Fitting a minibinder to a bacterial MazG-like protein

The starting design is a 94-residue, four-helix minibinder that lies against the helices of its target, a bacterial NTP pyrophosphohydrolase MazG-like domain-containing protein. All structures here are computed models, and the outcomes drawn from them are predictions, not measurements.

Target: MTKLEEEIEELKEALLLGEKEKAKDELGDILFVLVNLSRFLKVHPEKALSRTIRKFKTRFRYVEKRLQSMGKSFEQSNLAEMDGLWEEAKARSKRKARGAKAS

Starting design: GEEEEGERALSRLMELVVSLDPETAREVQSFIKDFAEDNGFLDEDGESDPARFLAALLELLDLKLAVPADYQPVFRRFFVRESREGVRDVFRSS

Structure prediction before any mutation:
Amino acid sequence: MTKLEEEIEELKEALLLGEKEKAKDELGDILFVLVNLSRFLKVHPEKALSRTIRKFKTRFRYVEKRLQSMGKSFEQSNLAEMDGLWEEAKARSKRKARGAKAS
Amino acid sequence: GEEEEGERALSRLMELVVSLDPETAREVQSFIKDFAEDNGFLDEDGESDPARFLAALLELLDLKLAVPADYQPVFRRFFVRESREGVRDVFRSS
């Protein structure tokens, strides 16, 4: 994966310089490798990404609602406060999962 | 091993994607759509689907672009944290 990490850095550089065709080539190479991982490693990168997006949306919405109950927007909060609320969201999700099994 | 390296590569790509400015993110979305169409990544093994992966990447970019500019650092911080956990779980075949 050292080659793939190098390609990601080259992609970043091409994007910064506005070199669109080079960026397309680099991204294409990266995507081709990643979409083929499941064939060689018996892993499902699409599941990892989709699960991550779903968990993030749920937890982000929880933090937003908790801040709103405090009369705050994200701008009126700080990273330490939001970190605490994020851990609260994670703990709540685990209780729901256990409750669903028991009920 | 190769599983750990695949895990890191996916995580690094997701971190790059969420760090893009909005104009660049839209250009990357356009390229991913062209890439999927040009290479015919619709079916592969029955349990894995390049088209599903590319669609999930497009969804990530949609999510990122929907986040207001002032909230982008918060989005990046928490999404990166979640992505590392999610990728580890799938790659470890739990």
């Amino acid at each position: 994966m050292t080659k793939l990490e190098e390609e990601i850095e080259e992609l970043k550089e091409a994007l910064l310089l506005g070199e669109k065709e080079k960026a397309k080539d680099e991204l294409g190479d990266i995507l081709f490798v990643l979409v083929n991982l499941s064939r060689f490693l018996k892993v499902h990168p699409e599941k990892a990404l989709s699960r991550t997006i779903r968990k993030f949306k749920t937890r982000f919405r929880y933090v937003e609602k908790r801040l709103q109950s405090m009369g705050k927007s994200f701008e009126q909060s700080n990273l330490a406060e939001m970190d605490g609320l994020w851990e609260e969201a994670k703990a709540r999700s685990k209780r729901k999962a256990r409750g669903a099994k028991a009920s | 091993g190769e599983e750990e390296e695949g895990e890191r590569a996916l995580s690094r790509l997701m971190e790059l994607v969420v760090s893009l400015d909005p104009e660049t993110a839209r250009e990357v979305q356009s390229f991913i759509k062209d890439f999927a169409e040009d290479n015919g990544f619709l079916d592969e093994d029955g349990e894995s689907d390049p088209a599903r992966f590319l669609a999930a990447l497009l969804e990530l970019l949609d999510l990122k672009l929907a986040v207001p500019a002032d909230y982008q650092p918060v989005f990046r911080r928490f999404f990166v944290r979640e992505s590392r956990e999610g990728v580890r779980d799938v790659f470890r075949s739990s």

The binder's first two helices cover the target's N-terminal portion, including Leu11, Leu15 and Leu31. Its third helix rests on target Val35, Leu49 and Ile53, and its fourth meets target Phe56, Met82 and Trp86, with salt bridges alongside. Mutations are always in the binder, and each variant is compared with the template, the best design so far.

1. What happens with Phe35 to Gln, Phe41 to Trp, Ser48 to Leu and Tyr71 to Trp? Result: predicted affinity falls sharply. In the template, binder Phe35 covers target Gly28, Leu31 and Phe32, a nonpolar patch that probably suits glutamine poorly. The variant cannot be placed reliably, so its contacts are unknown.

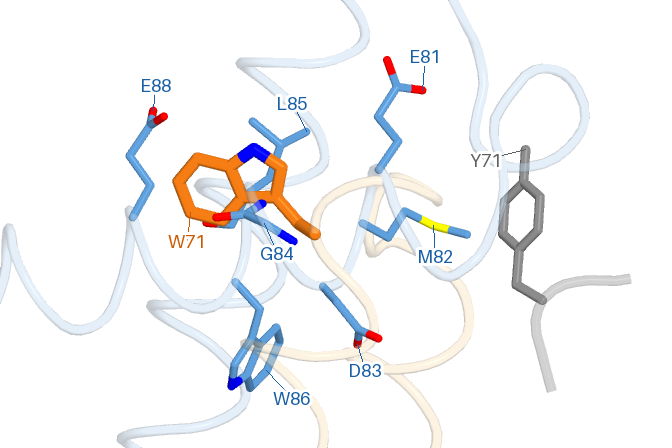
Tyr71 to Trp with target Met82 and Trp86, showing the old side chain in gray, the new one in orange and target residues in blue. Only one of the repeated predictions is pictured each time, with dashes for its possible hydrogen bonds; a bond that most other predictions lack is treated as absent in the text.

2. How do Leu10 to Phe, Phe75 to Leu, Phe79 to Asn and Phe91 to Tyr fare? Result: the variant is far inferior by the score. Binder Phe75 and Phe79 both lean on target Phe56 in the template. Removing both rings may hollow out that cluster, though there is no dependable model to confirm it.

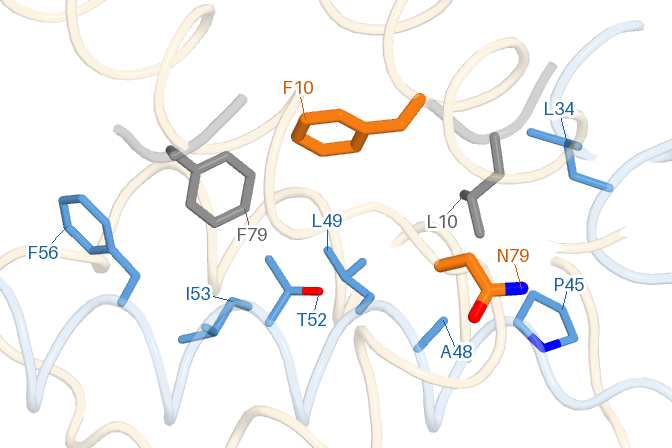
Phe79 to Asn and Leu10 to Phe, with target Pro45, Leu49, Ile53 and Phe56.

3. What about Phe35 to Met, Arg52 to Pro, Glu59 to Ala and Phe91 to Val? Result: predicted binding is reduced. Methionine trades target Leu31 and Phe32 for Leu27, alanine loses a salt bridge to target Lys57, and valine no longer holds target Leu37 and Val43. Any of these could contribute.

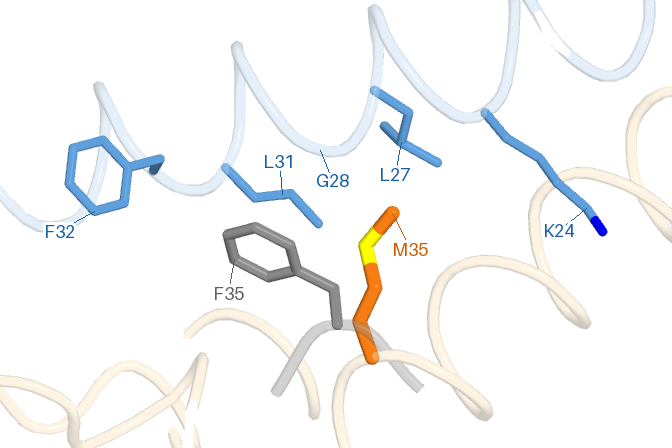
Phe35 to Met, with target Leu27, Gly28, Leu31 and Phe32.

4. What follows from Leu10 to Lys, Thr24 to Ile and Val28 to Thr? Result: predicted affinity falls steeply. The original leucine touches target Pro45, and the other two positions touch target Leu15. No trustworthy arrangement emerges, perhaps because lysine brings a charge into a nonpolar contact.

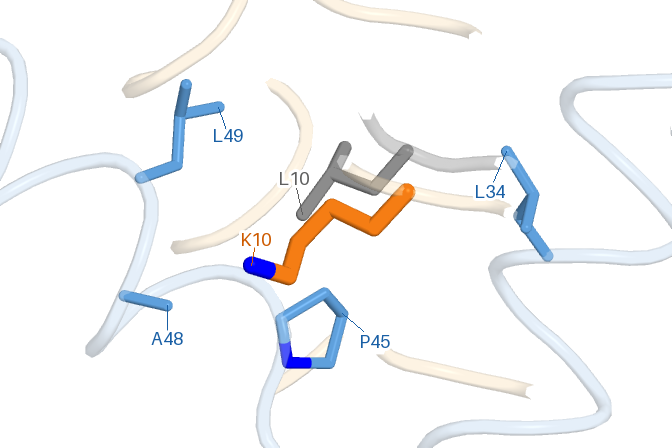
Leu10 to Lys, with target Leu34, Pro45 and Leu49.

5. How do Arg12 to Lys, Ala56 to Glu, Leu57 to Phe and Glu82 to Asp compare? Result: predicted binding is essentially unchanged, and the template stays. Lysine gives up a salt bridge to target Glu5 but gains Ile8, the new glutamate adds target Ser50, and aspartate keeps the links to target Arg59 and Trp86. Gains and losses may cancel.

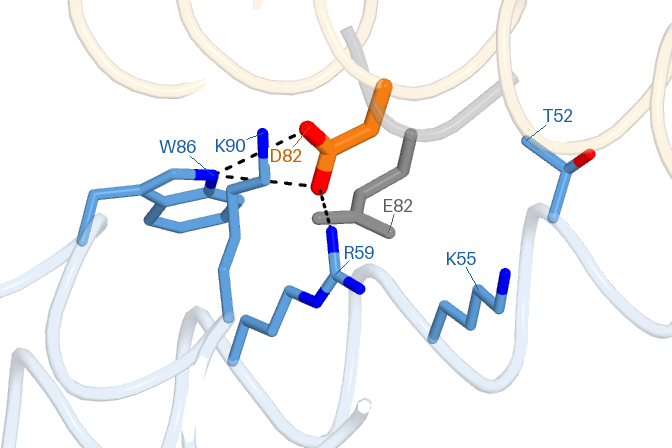
Glu82 to Asp, with target Arg59 and Trp86.

6. What do Phe31 to Asp, Phe78 to Tyr and Phe79 to Trp do? Result: predicted affinity rises, and all three enter the template. Tyrosine keeps target Met82 and Trp86 while adding hydrogen bonds to the side chain and backbone of target Asp83. Tryptophan retains target Thr52, Ile53 and Phe56 and extends to Leu49, while aspartate stays against target Lys24. Added hydrogen bonding, a broader ring and complementary charge could each help, but their effects cannot be separated.

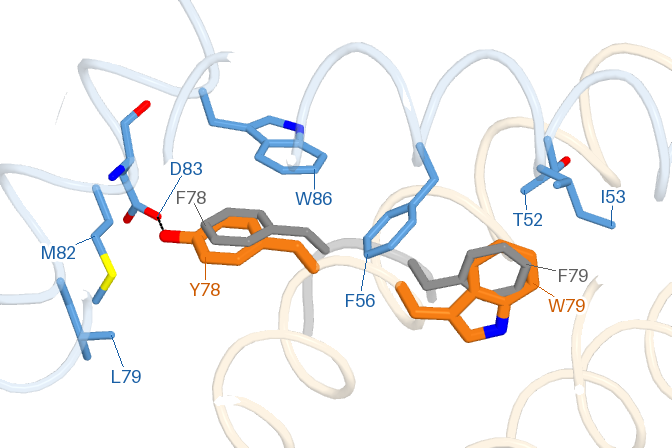
Phe78 to Tyr and Phe79 to Trp, with target Ile53, Phe56, Asp83 and Trp86.

7. What comes of Arg8 to Phe, Asp31 to Ser, Leu60 to Asp and Phe75 to His? Result: predicted binding is greatly reduced. The variant's placement is uncertain. Phenylalanine cannot reproduce arginine's salt bridge to target Glu5, and the more polar residues at binder positions 60 and 75 probably suit target Ile53 and Phe56 less well.

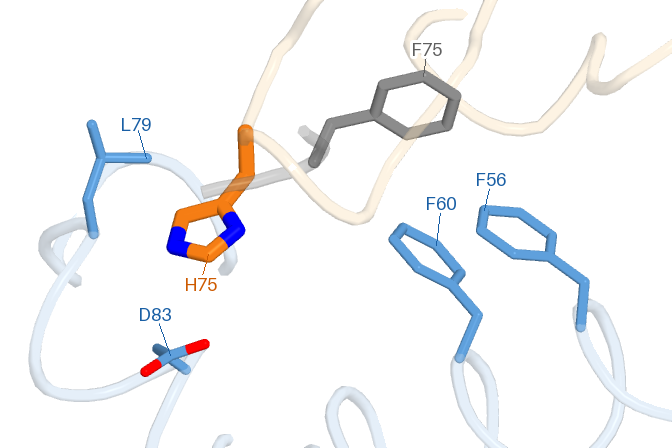
Phe75 to His, with target Phe56 and Phe60.

8. What does Arg52 to Leu do alone? Result: the variant is inferior by the score. Both side chains rest against target Glu46, so packing does not explain the difference. A plausible cost is losing a positive charge beside that acid.

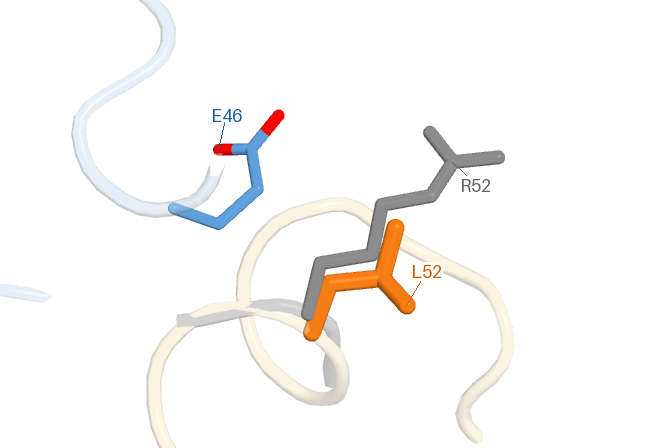
Arg52 to Leu, with target Glu46.

9. How about Ala56 to Gly, Phe75 to His and Val87 to Glu? Result: there is a large fall in predicted affinity. With no reliable complex, causes are tentative. Glycine may loosen the helix facing target Leu49, histidine makes the contact with target Phe56 more polar, and glutamate puts charge near target Ala48.

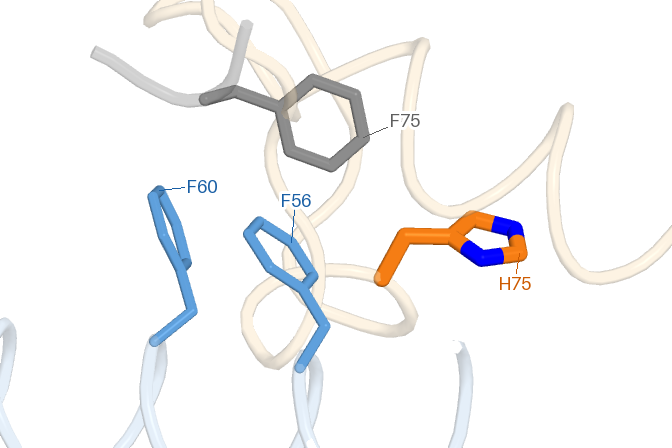
Phe75 to His, shown with target Phe56 and Phe60.

10. What is the effect of Pro50 to Asp? Result: predicted binding is reduced. Aspartate still touches target Val35 and even adds a salt bridge to target Arg39, so the contacts leave the loss unexplained. Proline's rigidity near the start of the binder's third helix may matter more.

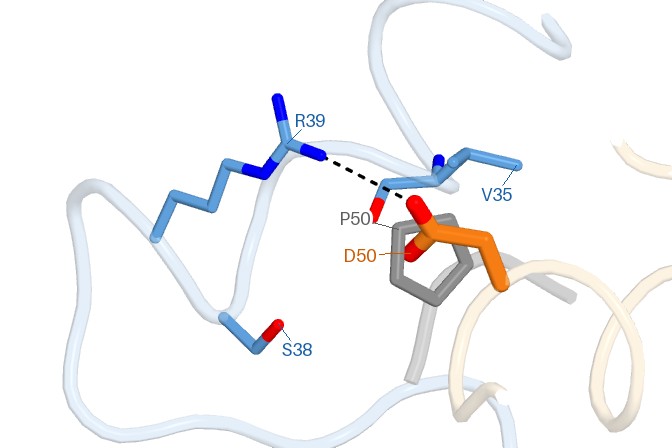
Pro50 to Asp, with target Val35, Ser38 and Arg39.

11. Where do Arg12 to Gly, Asp49 to Lys, Leu60 to Arg and Glu85 to Leu lead? Result: by the score, this variant is much inferior. Salt bridges to target Glu9 and Lys90 vanish, and arginine brings charge against nonpolar target Leu49 and Ile53. These costs may outweigh arginine's new backbone hydrogen bond and the removal of an acid beside target Glu46.

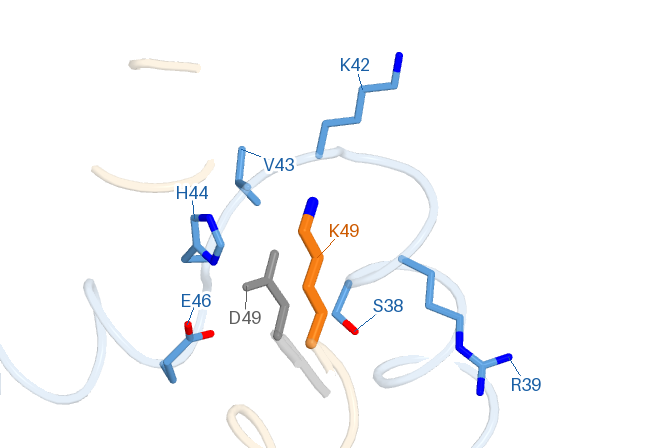
Asp49 to Lys, with target Arg39, Lys42, His44 and Glu46.

12. What happens with Glu27 to Gln, Leu54 to Val and Phe91 to Leu? Result: predicted affinity falls. Glutamine forfeits the salt bridge to target Lys20, valine loses target Leu31 and Val35, and leucine loses target Val43. These conservative swaps each remove charge or reach that the interface may depend on.

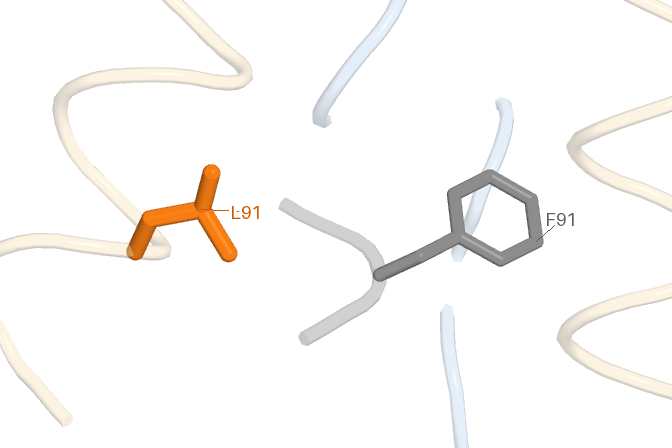
Phe91 to Leu, with no target residue near enough to draw.

13. How do Leu16 to Lys, Leu60 to Val and Arg77 to Lys fare? Result: predicted binding is strongly reduced. Binder position 16 leaves target Leu11 and Lys12 to pair with target Glu26. The binder shifts, and its first helix loses contacts with target Leu4, Glu5 and Ile8. The other two positions keep target Ile53 and Asp83, which makes position 16 the likeliest cause, though it is not isolated.

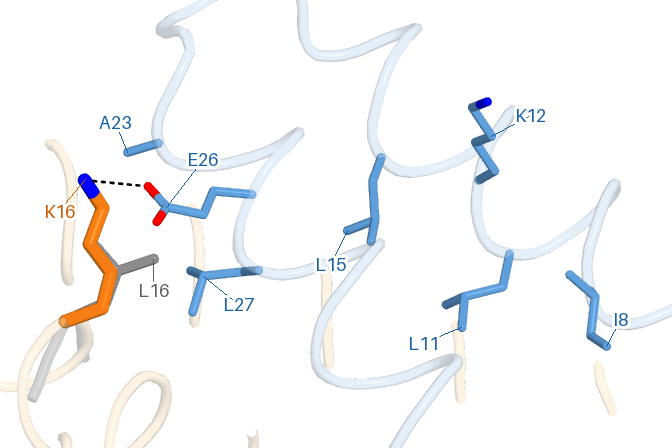
Leu16 to Lys, with target Leu11, Lys12 and Glu26.

14. What about Val74 to Glu, Phe75 to Asn and Glu85 to Asp? Result: the score rates this variant far inferior. In the template, binder Val74 and Phe75 cover target Phe74, Met82 and Phe56, while binder Glu85 pairs with target Lys90. The variant finds no convincing fit, plausibly because polar groups replace hydrophobic ones.

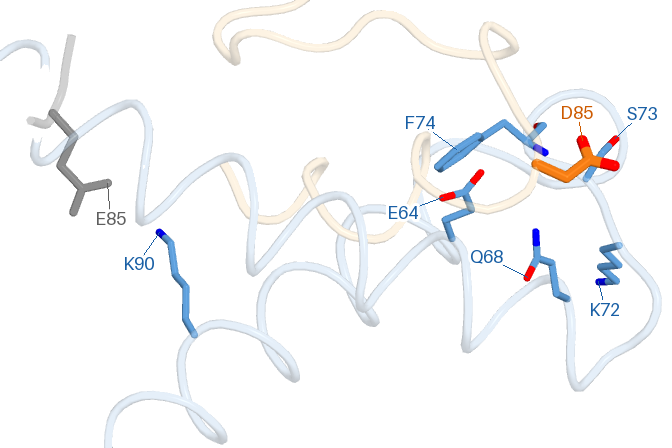
Glu85 to Asp, with target Glu64, Phe74 and Lys90.

15. What does Ala56 to Met do? Result: predicted binding is improved, and methionine joins the template. Alanine touches only target Leu49, whereas the longer, flexible side chain spans target Leu49 and Ile53, probably covering that nonpolar surface more fully. Nearby contacts also rearrange: binder Leu10 gains target Leu49, while binder Phe53 loses some packing.

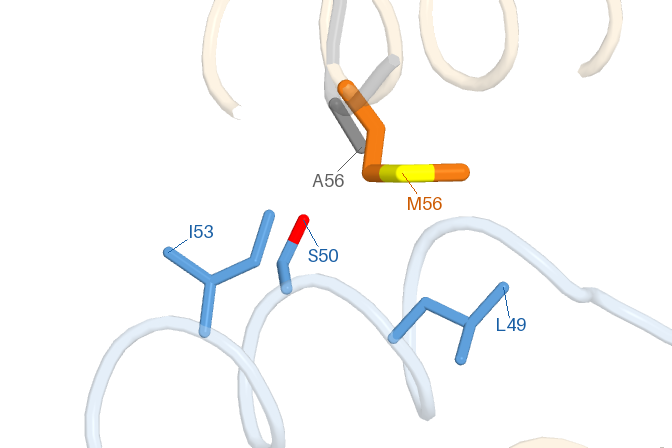
Ala56 to Met, with target Leu49, Ser50 and Ile53.

16. What does Val74 to Ile do? Result: predicted affinity falls. Valine touches target Phe74 and Met82, but isoleucine keeps only the methionine. The extra carbon seems to fit poorly, suggesting that shape matters here as well as hydrophobicity.

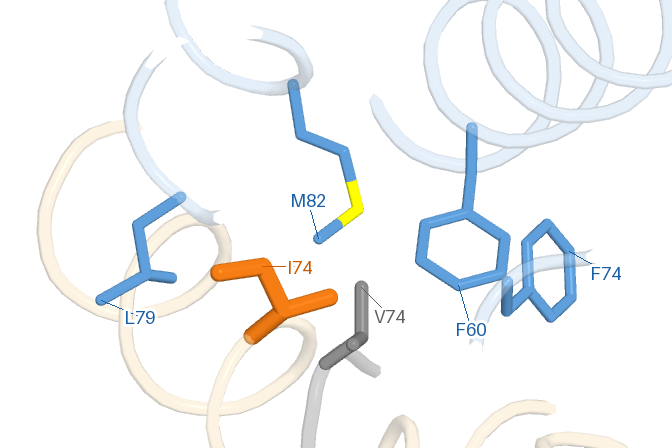
Val74 to Ile, with target Phe60, Phe74 and Met82.

17. What comes of Gly6 to Phe, Thr24 to Gln, Asp49 to Ser and Arg52 to Lys? Result: the variant is superior by the score and becomes the template. Where glycine only grazes target Leu37, phenylalanine nestles among target Leu34, Leu37, Ser38, Leu41, Val43 and Pro45. Glutamine hydrogen-bonds to the backbone of target Leu15. Serine replaces a like-charge encounter with target Glu46 with a hydrogen bond, and lysine stays against that acid, though without arginine's salt bridge. Filling the pocket looks important, but no mutation is tested alone.

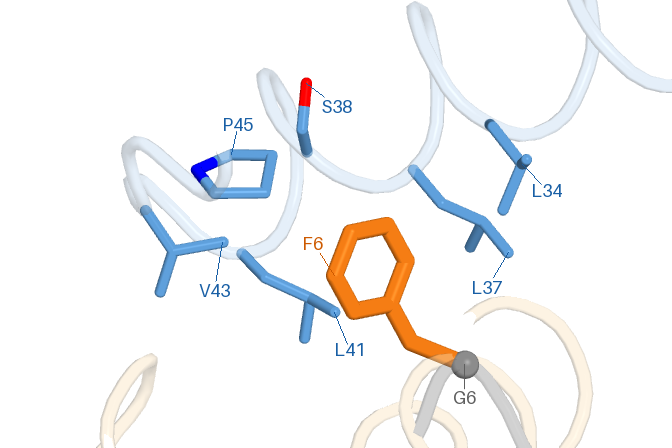
Gly6 to Phe, with target Leu34, Leu37, Leu41, Val43 and Pro45.

18. How does Glu82 to Asp fare by itself? Result: predicted binding is reduced. The shorter acid keeps its salt bridge to target Arg59 but loses both packing and a hydrogen bond with target Trp86. It holds those contacts in variant 5, so the need for glutamate's reach appears to depend on the surrounding design.

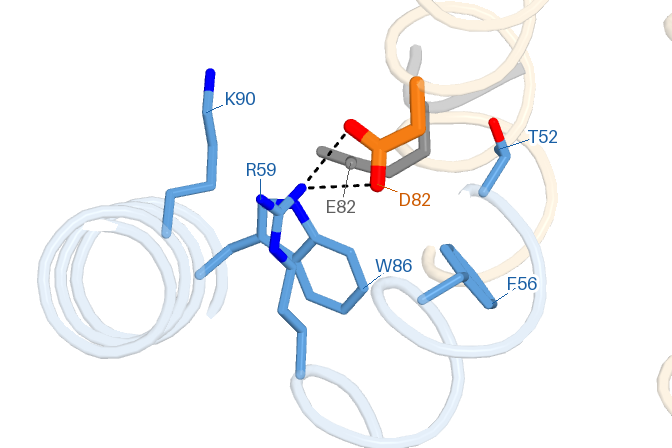
Glu82 to Asp, with target Phe56, Arg59 and Trp86.

19. What follows from Arg8 to Lys, Leu60 to Phe and Phe91 to Arg? Result: predicted affinity falls a long way. Lysine drops the salt bridge to target Glu5 despite keeping the charge, and arginine lets go of nonpolar target Leu41 and Val43. The new ring's contact with target Ile53 apparently does not compensate.

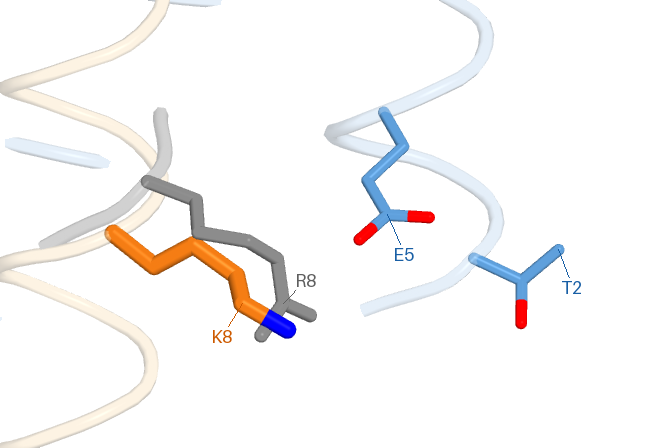
Arg8 to Lys, with target Thr2 and Glu5.

The best design is variant 17, far superior to the start by the score and with a confidently modeled interface. It carries Gly6 to Phe, Thr24 to Gln, Phe31 to Asp, Asp49 to Ser, Arg52 to Lys, Ala56 to Met, Phe78 to Tyr and Phe79 to Trp.

Final design: GEEEEFERALSRLMELVVSLDPEQAREVQSDIKDFAEDNGFLDEDGESSPAKFLAMLLELLDLKLAVPADYQPVFRRYWVRESREGVRDVFRSS

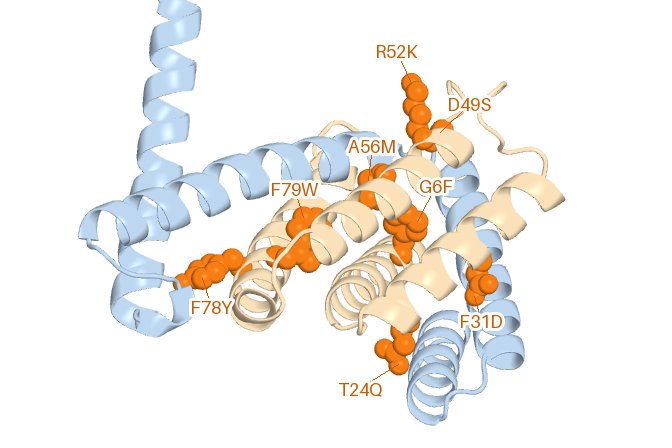
The final complex, with the target in pale blue, the binder in pale orange and side chains that differ from the start as orange spheres.

The predictions favor a binder that covers this target's nonpolar patches with closely fitting side chains. Binder Phe6 fills the pocket around target Leu37, and binder Met56 spans target Leu49 and Ile53. Binder Phe75 and Trp79 meet target Phe56, while binder Tyr78 combines ring packing with hydrogen bonds to target Asp83. Of these, only the methionine has its benefit isolated.

Around those patches, the models favor complementary polar groups with enough reach: binder Arg8 for target Glu5, binder Glu27 for target Lys20, and binder Glu82 for target Arg59 and Trp86. Target Glu46 appears best matched by a positive residue at binder position 52 and a neutral hydrogen-bond partner at 49.

The predictions argue against polar replacements at binder positions 10, 16, 35 and 75, and against replacing binder Leu60 or Phe91, although that evidence comes from combined mutations. Single mutations support keeping binder Pro50 and Val74, where an added salt bridge and a larger hydrophobic side chain, respectively, come with lower predicted affinity.